# Fitting a nanobody to a bacterial PIN domain

How do you bind a surface where oily side chains sit right beside charged ones? Covering leucines is favorable, but covering a lysine or a backbone amide costs it the water around it, unless the binder supplies a new partner. That is the problem posed by the helices and loop at this site on our target, a bacterial PIN domain-containing protein.

Here is the target: MNLLLDTQIMLWRLLHTATRELMATKHCLVSVASIWEVAIKYRLGKLAVDPTSFRDESLAAGATLLPINDAHAIETVRLPGIYEDPFDRLLIAQAGIEGLVAVSADARWDQYGIARRRP

And here is the starting nanobody: QVQLVESGGGLVQPGGSLRLSCAASGFTIYDYLRIWVRQAPGKGPEWIAYINKSTPIERDDSTKGRFTISRDNAKNTLYLQMTSLKPEDTALYYCARLDEETFEIKYRGPGTQVTVSS

Predicted complex (target, then binder):
């Protein structure tokens, strides 16, 4: 089972011991979109986790990076307007196209018809 | 008004120890996600340790188990115990309250300077 972690779940891994066990037992992916979101928020002073550390710690935890392709970006246009966050919309599109189970605490992701697992 | 005020910094020789304090007012420190961050001159901020309600988490790669986060709920105060200090630990140290859903910094203190030098 291949799991796509949302940005907040991966940040929880870096900041919470309890989520480390999930990632140790499953094959997890972290999107390049999450690295980009972290880079924006770090530059704005909103996060203390820099994007290089976020990437390197994700890889060290055993995650595989999921690149963004054109099909991922195009698919966001077909998603319902329930959620406006462009990073979450892109992650949802990636999960659907790549057949991944999304790991997110946000139950609103269920409305997009993708498989979701609670963390 | 939410305030975080750090203290306990100073000049220390390599191998020394310091205990930093972060006194909180305007909110109950137990109820929120709390973090210690440091920033050396010319570098970006670097998280060090955080604590949720019951579980401290220290960053392993930069501090190698030398720093311990704790709290005293009766004093509404967060602590960072630092041991085996090295020159590369020289930085401004501050505490922050994070948003529990986004992990973004909502409030931070002005910081306390730690200088490790012979």
């Amino acid at each position: 089972m291949n799991l796509l972690l949302d940005t907040q779940i991966m940040l929880w891994r870096l900041l919470h011991t309890a989520t480390r066990e999930l990632m140790a037992t499953k094959h997890c992916l972290v999107s390049v979109a999450s690295i980009w979101e972290v880079a924006i928020k770090y530059r704005l002073g909103k996060l203390a986790v820099d994007p290089t550390s976020f990437r390197d710690e994700s890889l060290a935890a055993g995650a595989t990076l999921l690149p963004i392709n054109d099909a991922h970006a195009i698919e966001t246009v077909r998603l319902p307007g329930i959620y406006e966050d462009p990073f979450d919309r892109l992650l949802i599109a990636q999960a659907g196209i790549e057949g991944l189970v999304a790991v997110s605490a946000d139950a609103r992701w269920d409305q997009y018809g993708i498989a979701r697992r609670r963390p | 008004q939410v305030q975080l005020v750090e203290s306990g910094g100073g000049l220390v020789q390599p191998g020394g120890s310091l205990r930093l304090s972060c006194a909180a007012s305007g909110f109950t420190i137990y109820d929120y996600l709390r973090i210690w961050v440091r920033q050396a001159p010319g570098k970006g901020p670097e998280w060090i340790a955080y604590i949720n309600k019951s579980t401290p988490i220290e960053r392993d790669d930069s501090t190698k188990g030398r720093f311990t986060i704790s709290r005293d709920n009766a004093k509404n105060t967060l602590y960072l115990q630092m041991t085996s200090l090295k020159p590369e630990d020289t930085a401004l140290y501050y505490c922050a309250r994070l948003d529990e859903e986004t992990f973004e910094i909502k409030y931070r203190g002005p910081g306390t300077q730690v200088t490790v030098s012979s």

We will follow a ranked series of variants, comparing each with the best design so far, which I call the template. Every structure and binding effect here comes from computation rather than experiment.

## Round 1: E58N + F103L

The binder's Glu58, in CDR2, has no steady partner, while Phe103, in CDR3, rests against the target's Leu11, Trp12 and Leu15. E58N + F103L makes predicted binding stronger, and this becomes the template.

Leu103 keeps both target leucines, and Asn58 stays unengaged. Elsewhere, binder Leu33 reaches Leu15, and binder Tyr50 and Asn52 gain hydrogen bonds to the target's backbone. Perhaps the smaller leucine lets its neighbors settle closer, but we cannot separate the two edits.

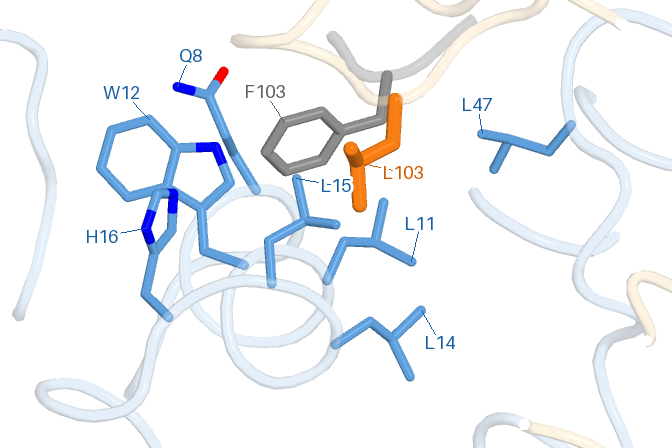
F103L beside target Leu11, Trp12 and Leu15, with the old side chain gray, the new one orange and target residues blue. These views use one predicted model apiece and draw its polar contacts as dashes; only those that persist from model to model count as bonds in the text.

## Round 2: T55L + L103Q

Binder Thr55, in CDR2, makes no lasting contact, and Leu103 touches target Leu11 and Leu15. The status of T55L + L103Q is a sharply diminished predicted affinity, so the template stays.

Leu55 finds no partner. Gln103 touches both leucines and target Trp12, but probably pays for placing a polar amide in an oily patch.

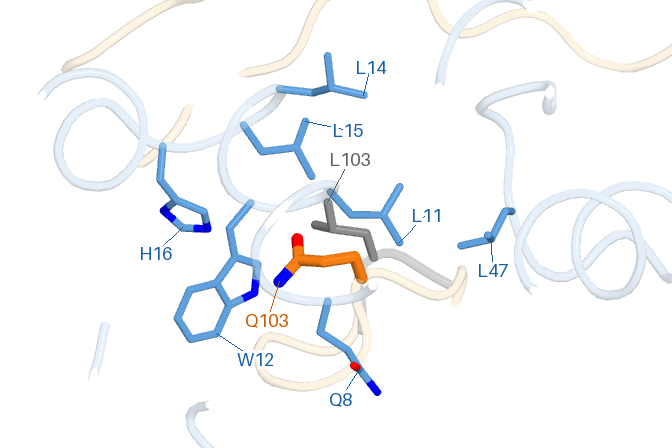
L103Q with target Leu11, Trp12 and Leu15.

## Round 3: L103T

Now binder Leu103, lying against those same leucines, changes alone. Predicted binding with L103T worsens greatly, and we keep leucine.

Threonine still reaches both, though the salt bridge from binder Arg59 to target Glu57 disappears. A short, partly polar side chain likely covers this patch poorly, even with the same neighbors.

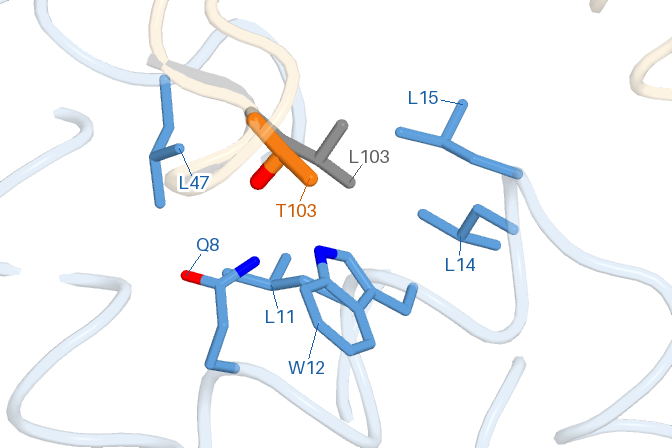
L103T near target Leu11, Leu14 and Leu15.

## Round 4: Y50L + E101D + T102Q

Binder Tyr50, in CDR2, leans on target Leu15 and hydrogen-bonds to the backbone of Leu14. In CDR3, Glu101 makes backbone hydrogen bonds with target Gln8 and Trp12, and Thr102 grazes target Leu11 and Leu47. With Y50L + E101D + T102Q, predicted affinity rises, and all three edits enter the template.

Leu50 only brushes Leu15, Asp101 preserves the backbone bonds, and Gln102 hydrogen-bonds to target Lys41. Binder Arg59 also gains a bond to target Ser53. This round alone cannot apportion the credit.

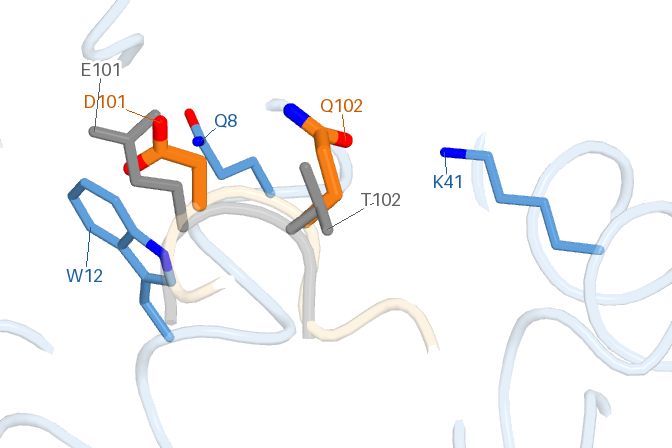
T102Q and E101D with target Gln8, Trp12 and Lys41.

## Round 5: Q102T

Binder Gln102, the partner of target Lys41, returns to threonine. In the model, Q102T appears to impair binding, so glutamine stays.

Threonine skims target Gln8, Leu11 and Leu47 without that hydrogen bond. This isolates a contribution from glutamine, plausibly through its longer polar reach.

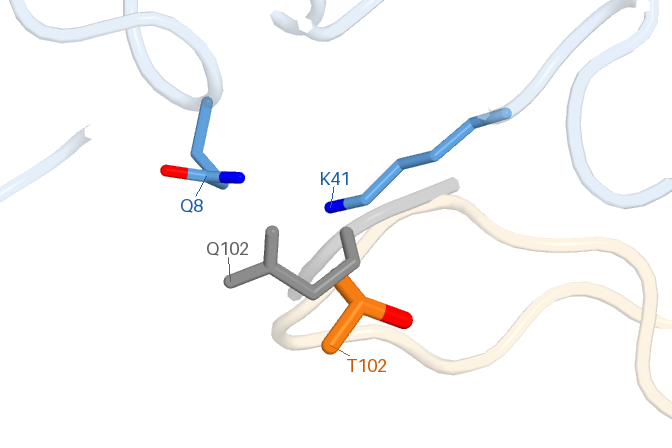
Q102T beside target Gln8 and Lys41.

## Round 6: D101Y

Binder Asp101 makes backbone hydrogen bonds with target Gln8 and Trp12. D101Y makes computed binding weaker and is set aside.

Tyrosine hardly meets either residue, and the bonds are gone. A bulky ring may shift the loop, which is how a side-chain edit can cost a backbone interaction.

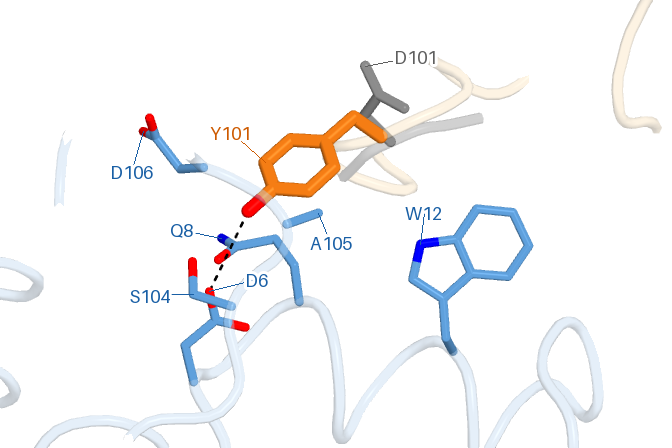
D101Y among target Gln8, Trp12 and Ala105.

## Round 7: L33H + I105R

Binder Leu33, in CDR1, touches target Leu15. Ile105, in CDR3, lies against target Lys46 and pairs with it backbone to backbone. For L33H + I105R, predicted affinity is greatly diminished versus the template, which we retain.

No reliable pose emerges, so there are no new contacts to read. Arginine beside a lysine, or polar histidine against a leucine, could each be responsible.

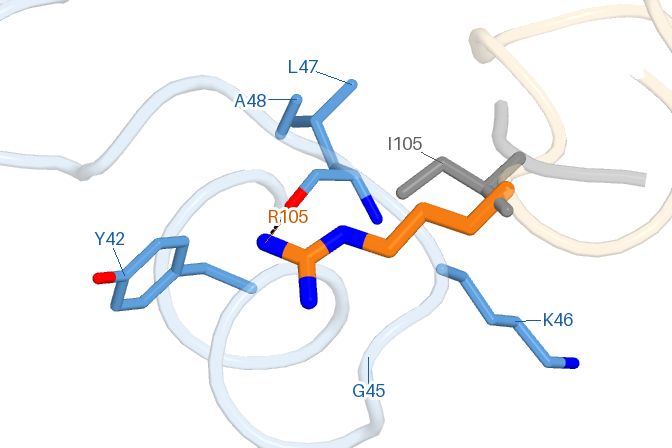
I105R with target Gly45, Lys46 and Leu47.

## Round 8: L50Y + K53R

In the binder's CDR2, Leu50 brushes target Leu15, and Lys53 has no steady contact. Modelled binding with L50Y + K53R worsens severely, and neither edit is kept.

This variant cannot be placed with confidence, so contacts offer no explanation. Earlier templates accommodate Tyr50, so be wary of blaming the ring alone.

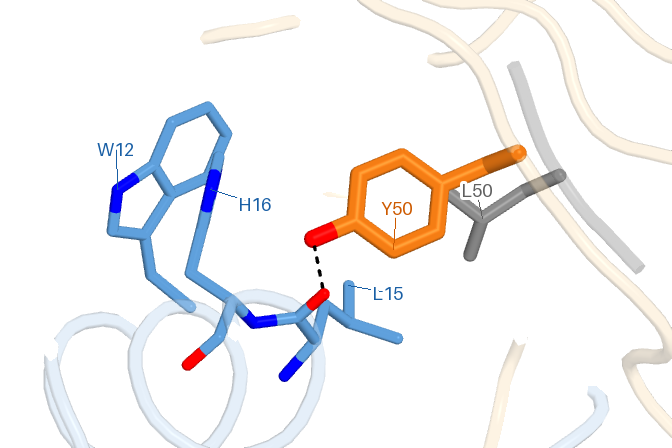
L50Y near target Trp12, Leu15 and His16.

## Round 9: I105Y

Binder Ile105, the backbone partner of target Lys46, now changes by itself. With I105Y, expected affinity falls steeply, and isoleucine stays.

Again the pose is uncertain. My inference is that isoleucine, which favors an extended backbone, suits the pairing with this target loop better than a large ring does.

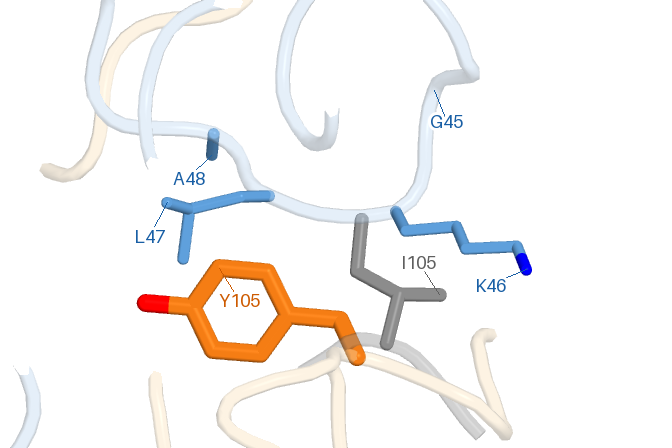
I105Y alongside target Lys46, Leu47 and Ala48.

## Round 10: L33I + D101I + L103W

In the template, Leu33 touches target Leu15, Asp101 bonds with target Gln8 and Trp12, and Leu103 touches target Leu11. L33I + D101I + L103W appears to impair predicted binding heavily, so the template stands.

Ile33 keeps its contact, Ile101 keeps only the Trp12 bond, and Trp103 spreads across target Leu11, Leu14, Leu47 and Val49. Meanwhile, binder Pro45 and Arg59 lose their hydrogen bonds to target Tyr42 and Ser53. Added bulk may buy local contact while displacing the rest of the interface.

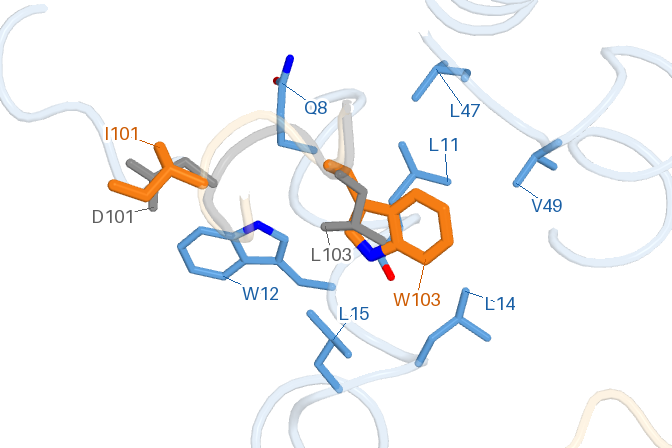
L103W and D101I with target Leu11, Trp12, Leu14 and Val49.

## Round 11: L50Y + T55L + Q102T

Binder Leu50 grazes target Leu15, Thr55 has no steady partner, and Gln102 bonds to target Lys41. L50Y + T55L + Q102T makes predicted binding much weaker, and we carry none of it forward.

Tyr50 hydrogen-bonds to the backbone of target Leu14 and Leu15, and Leu55 remains idle. Thr102 gives up Lys41, and binder Ile57 leaves Leu15. Round 5 suggests that threonine explains part of the loss.

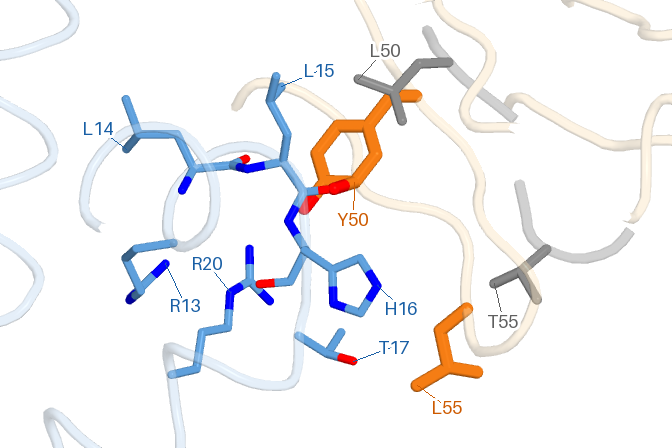
L50Y and T55L with target Leu14, Leu15 and His16.

## Round 12: D101W

We return to binder Asp101 and its backbone bonds with target Gln8 and Trp12. The status of D101W is a computed affinity far below the template's, so aspartate remains.

Tryptophan lies against target Trp12 and Ala105, but both bonds vanish, and binder Leu33 leaves target Leu15, just as with tyrosine. Large rings here seem to disturb the loop's seating.

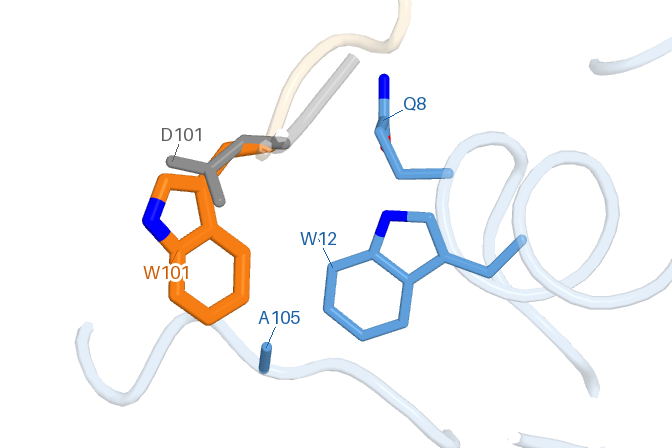
D101W with target Gln8, Trp12 and Ala105.

## Round 13: L50M

Binder Leu50 makes only glancing contact with target Leu15. Predicted binding with L50M improves, giving us a new template.

Met50 settles against target Leu14, which also gains binder Leu103 as a neighbor while losing binder Trp47. Methionine's flexible, unbranched chain probably reaches nonpolar surface that leucine misses.

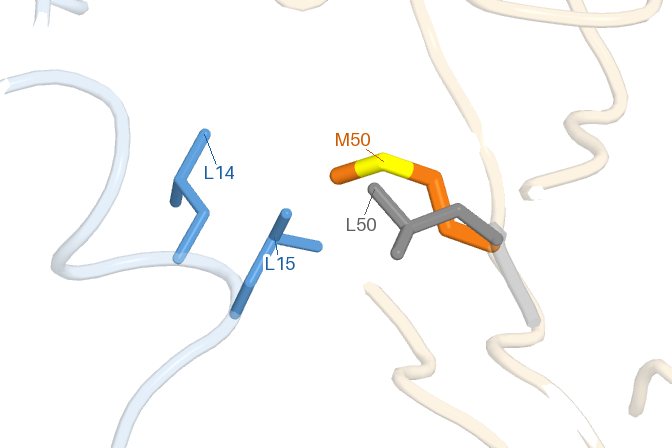
L50M beside target Leu14 and Leu15.

## Round 14: M50I

Binder Met50, resting on target Leu14, becomes isoleucine. With M50I, modelled affinity falls, and we keep methionine.

Isoleucine, like leucine, merely grazes target Leu15. All three side chains are hydrophobic, so the likely difference is shape and reach.

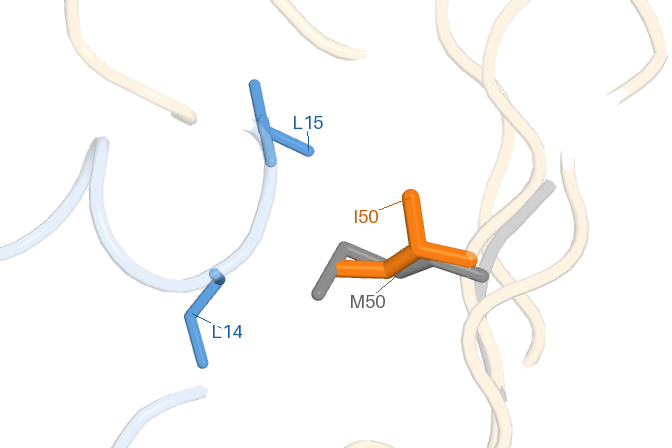
M50I beside target Leu14 and Leu15.

## Round 15: L33V + Q102S + L103P

Binder Leu33 touches target Leu15, and Leu103 covers target Leu11, Leu14 and Leu15. In this template, Gln102 only skims target Gln8, Leu11, Lys41 and Leu47. L33V + Q102S + L103P appears to impair computed binding greatly, leaving the template unchanged.

Val33 touches target Trp12 and Leu15, Ser102 makes little contact, and Pro103 shifts to target Leu11, Trp12 and Leu47. Binder Met50 loses Leu14, and Asp101 loses its Trp12 bond. Proline may reshape CDR3, though its effect is not isolated.

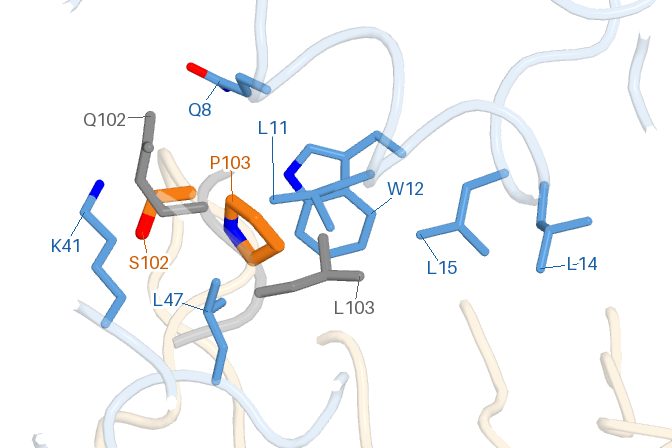
L103P and Q102S with target Gln8, Leu11, Trp12 and Leu47.

## Round 16: R59T

Binder Arg59, in CDR2, hydrogen-bonds to target Ser53 and forms a salt bridge with target Glu57. R59T makes predicted binding far weaker, so arginine stays.

There is no trustworthy pose to inspect, but short, neutral threonine presumably cannot replace arginine's reach and charge.

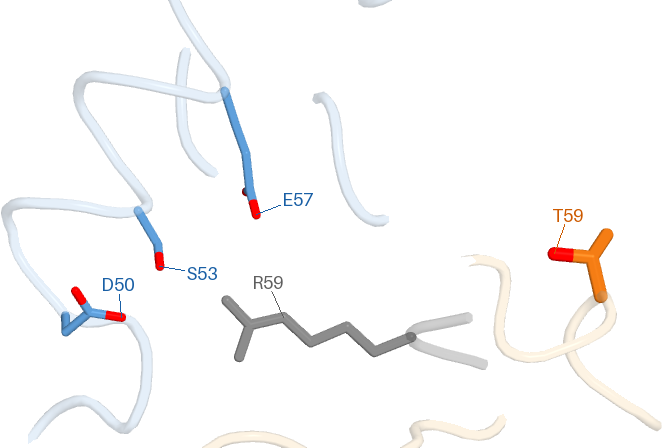
R59T, laid onto the template's pose, with target Asp50, Ser53 and Glu57.

## What this target asks of a binder

The best design overall comes from round 13. It carries Y50M + E58N + E101D + T102Q + F103L and is predicted to bind far better than the start, with a confidently modelled interface.

Here is its sequence: QVQLVESGGGLVQPGGSLRLSCAASGFTIYDYLRIWVRQAPGKGPEWIAMINKSTPINRDDSTKGRFTISRDNAKNTLYLQMTSLKPEDTALYYCARLDEDQLEIKYRGPGTQVTVSS

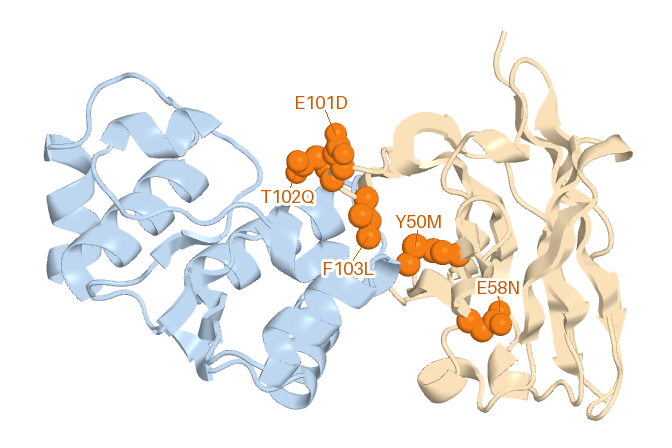
The final complex, with the target pale blue, the binder pale orange and side chains that differ from the start as orange spheres.

Over the target's Leu11, Leu14 and Leu15, the predictions favor nonpolar side chains of moderate size: leucine at binder position 103 and methionine at 50, flanked by Leu33 and Ile57. The binder's framework residues Val37, Pro45 and Trp47 cover target Tyr42, Ala48 and Val49, though no round tests them.

Around that patch, the predictions favor binder Arg59 facing target Ser53 and Glu57, a compact Asp101 that preserves its backbone bonds, and Ile105 paired with target Lys46. Binder Glu104, also untested, forms a salt bridge with target Lys41. Glutamine is preferred to threonine at binder position 102, although its hydrogen bond does not persist in the final model.

On the binder, the predictions argue against polar side chains at 103, large aromatic rings at 101 and 105, branched replacements for Met50, and giving up the long, positive side chain at 59.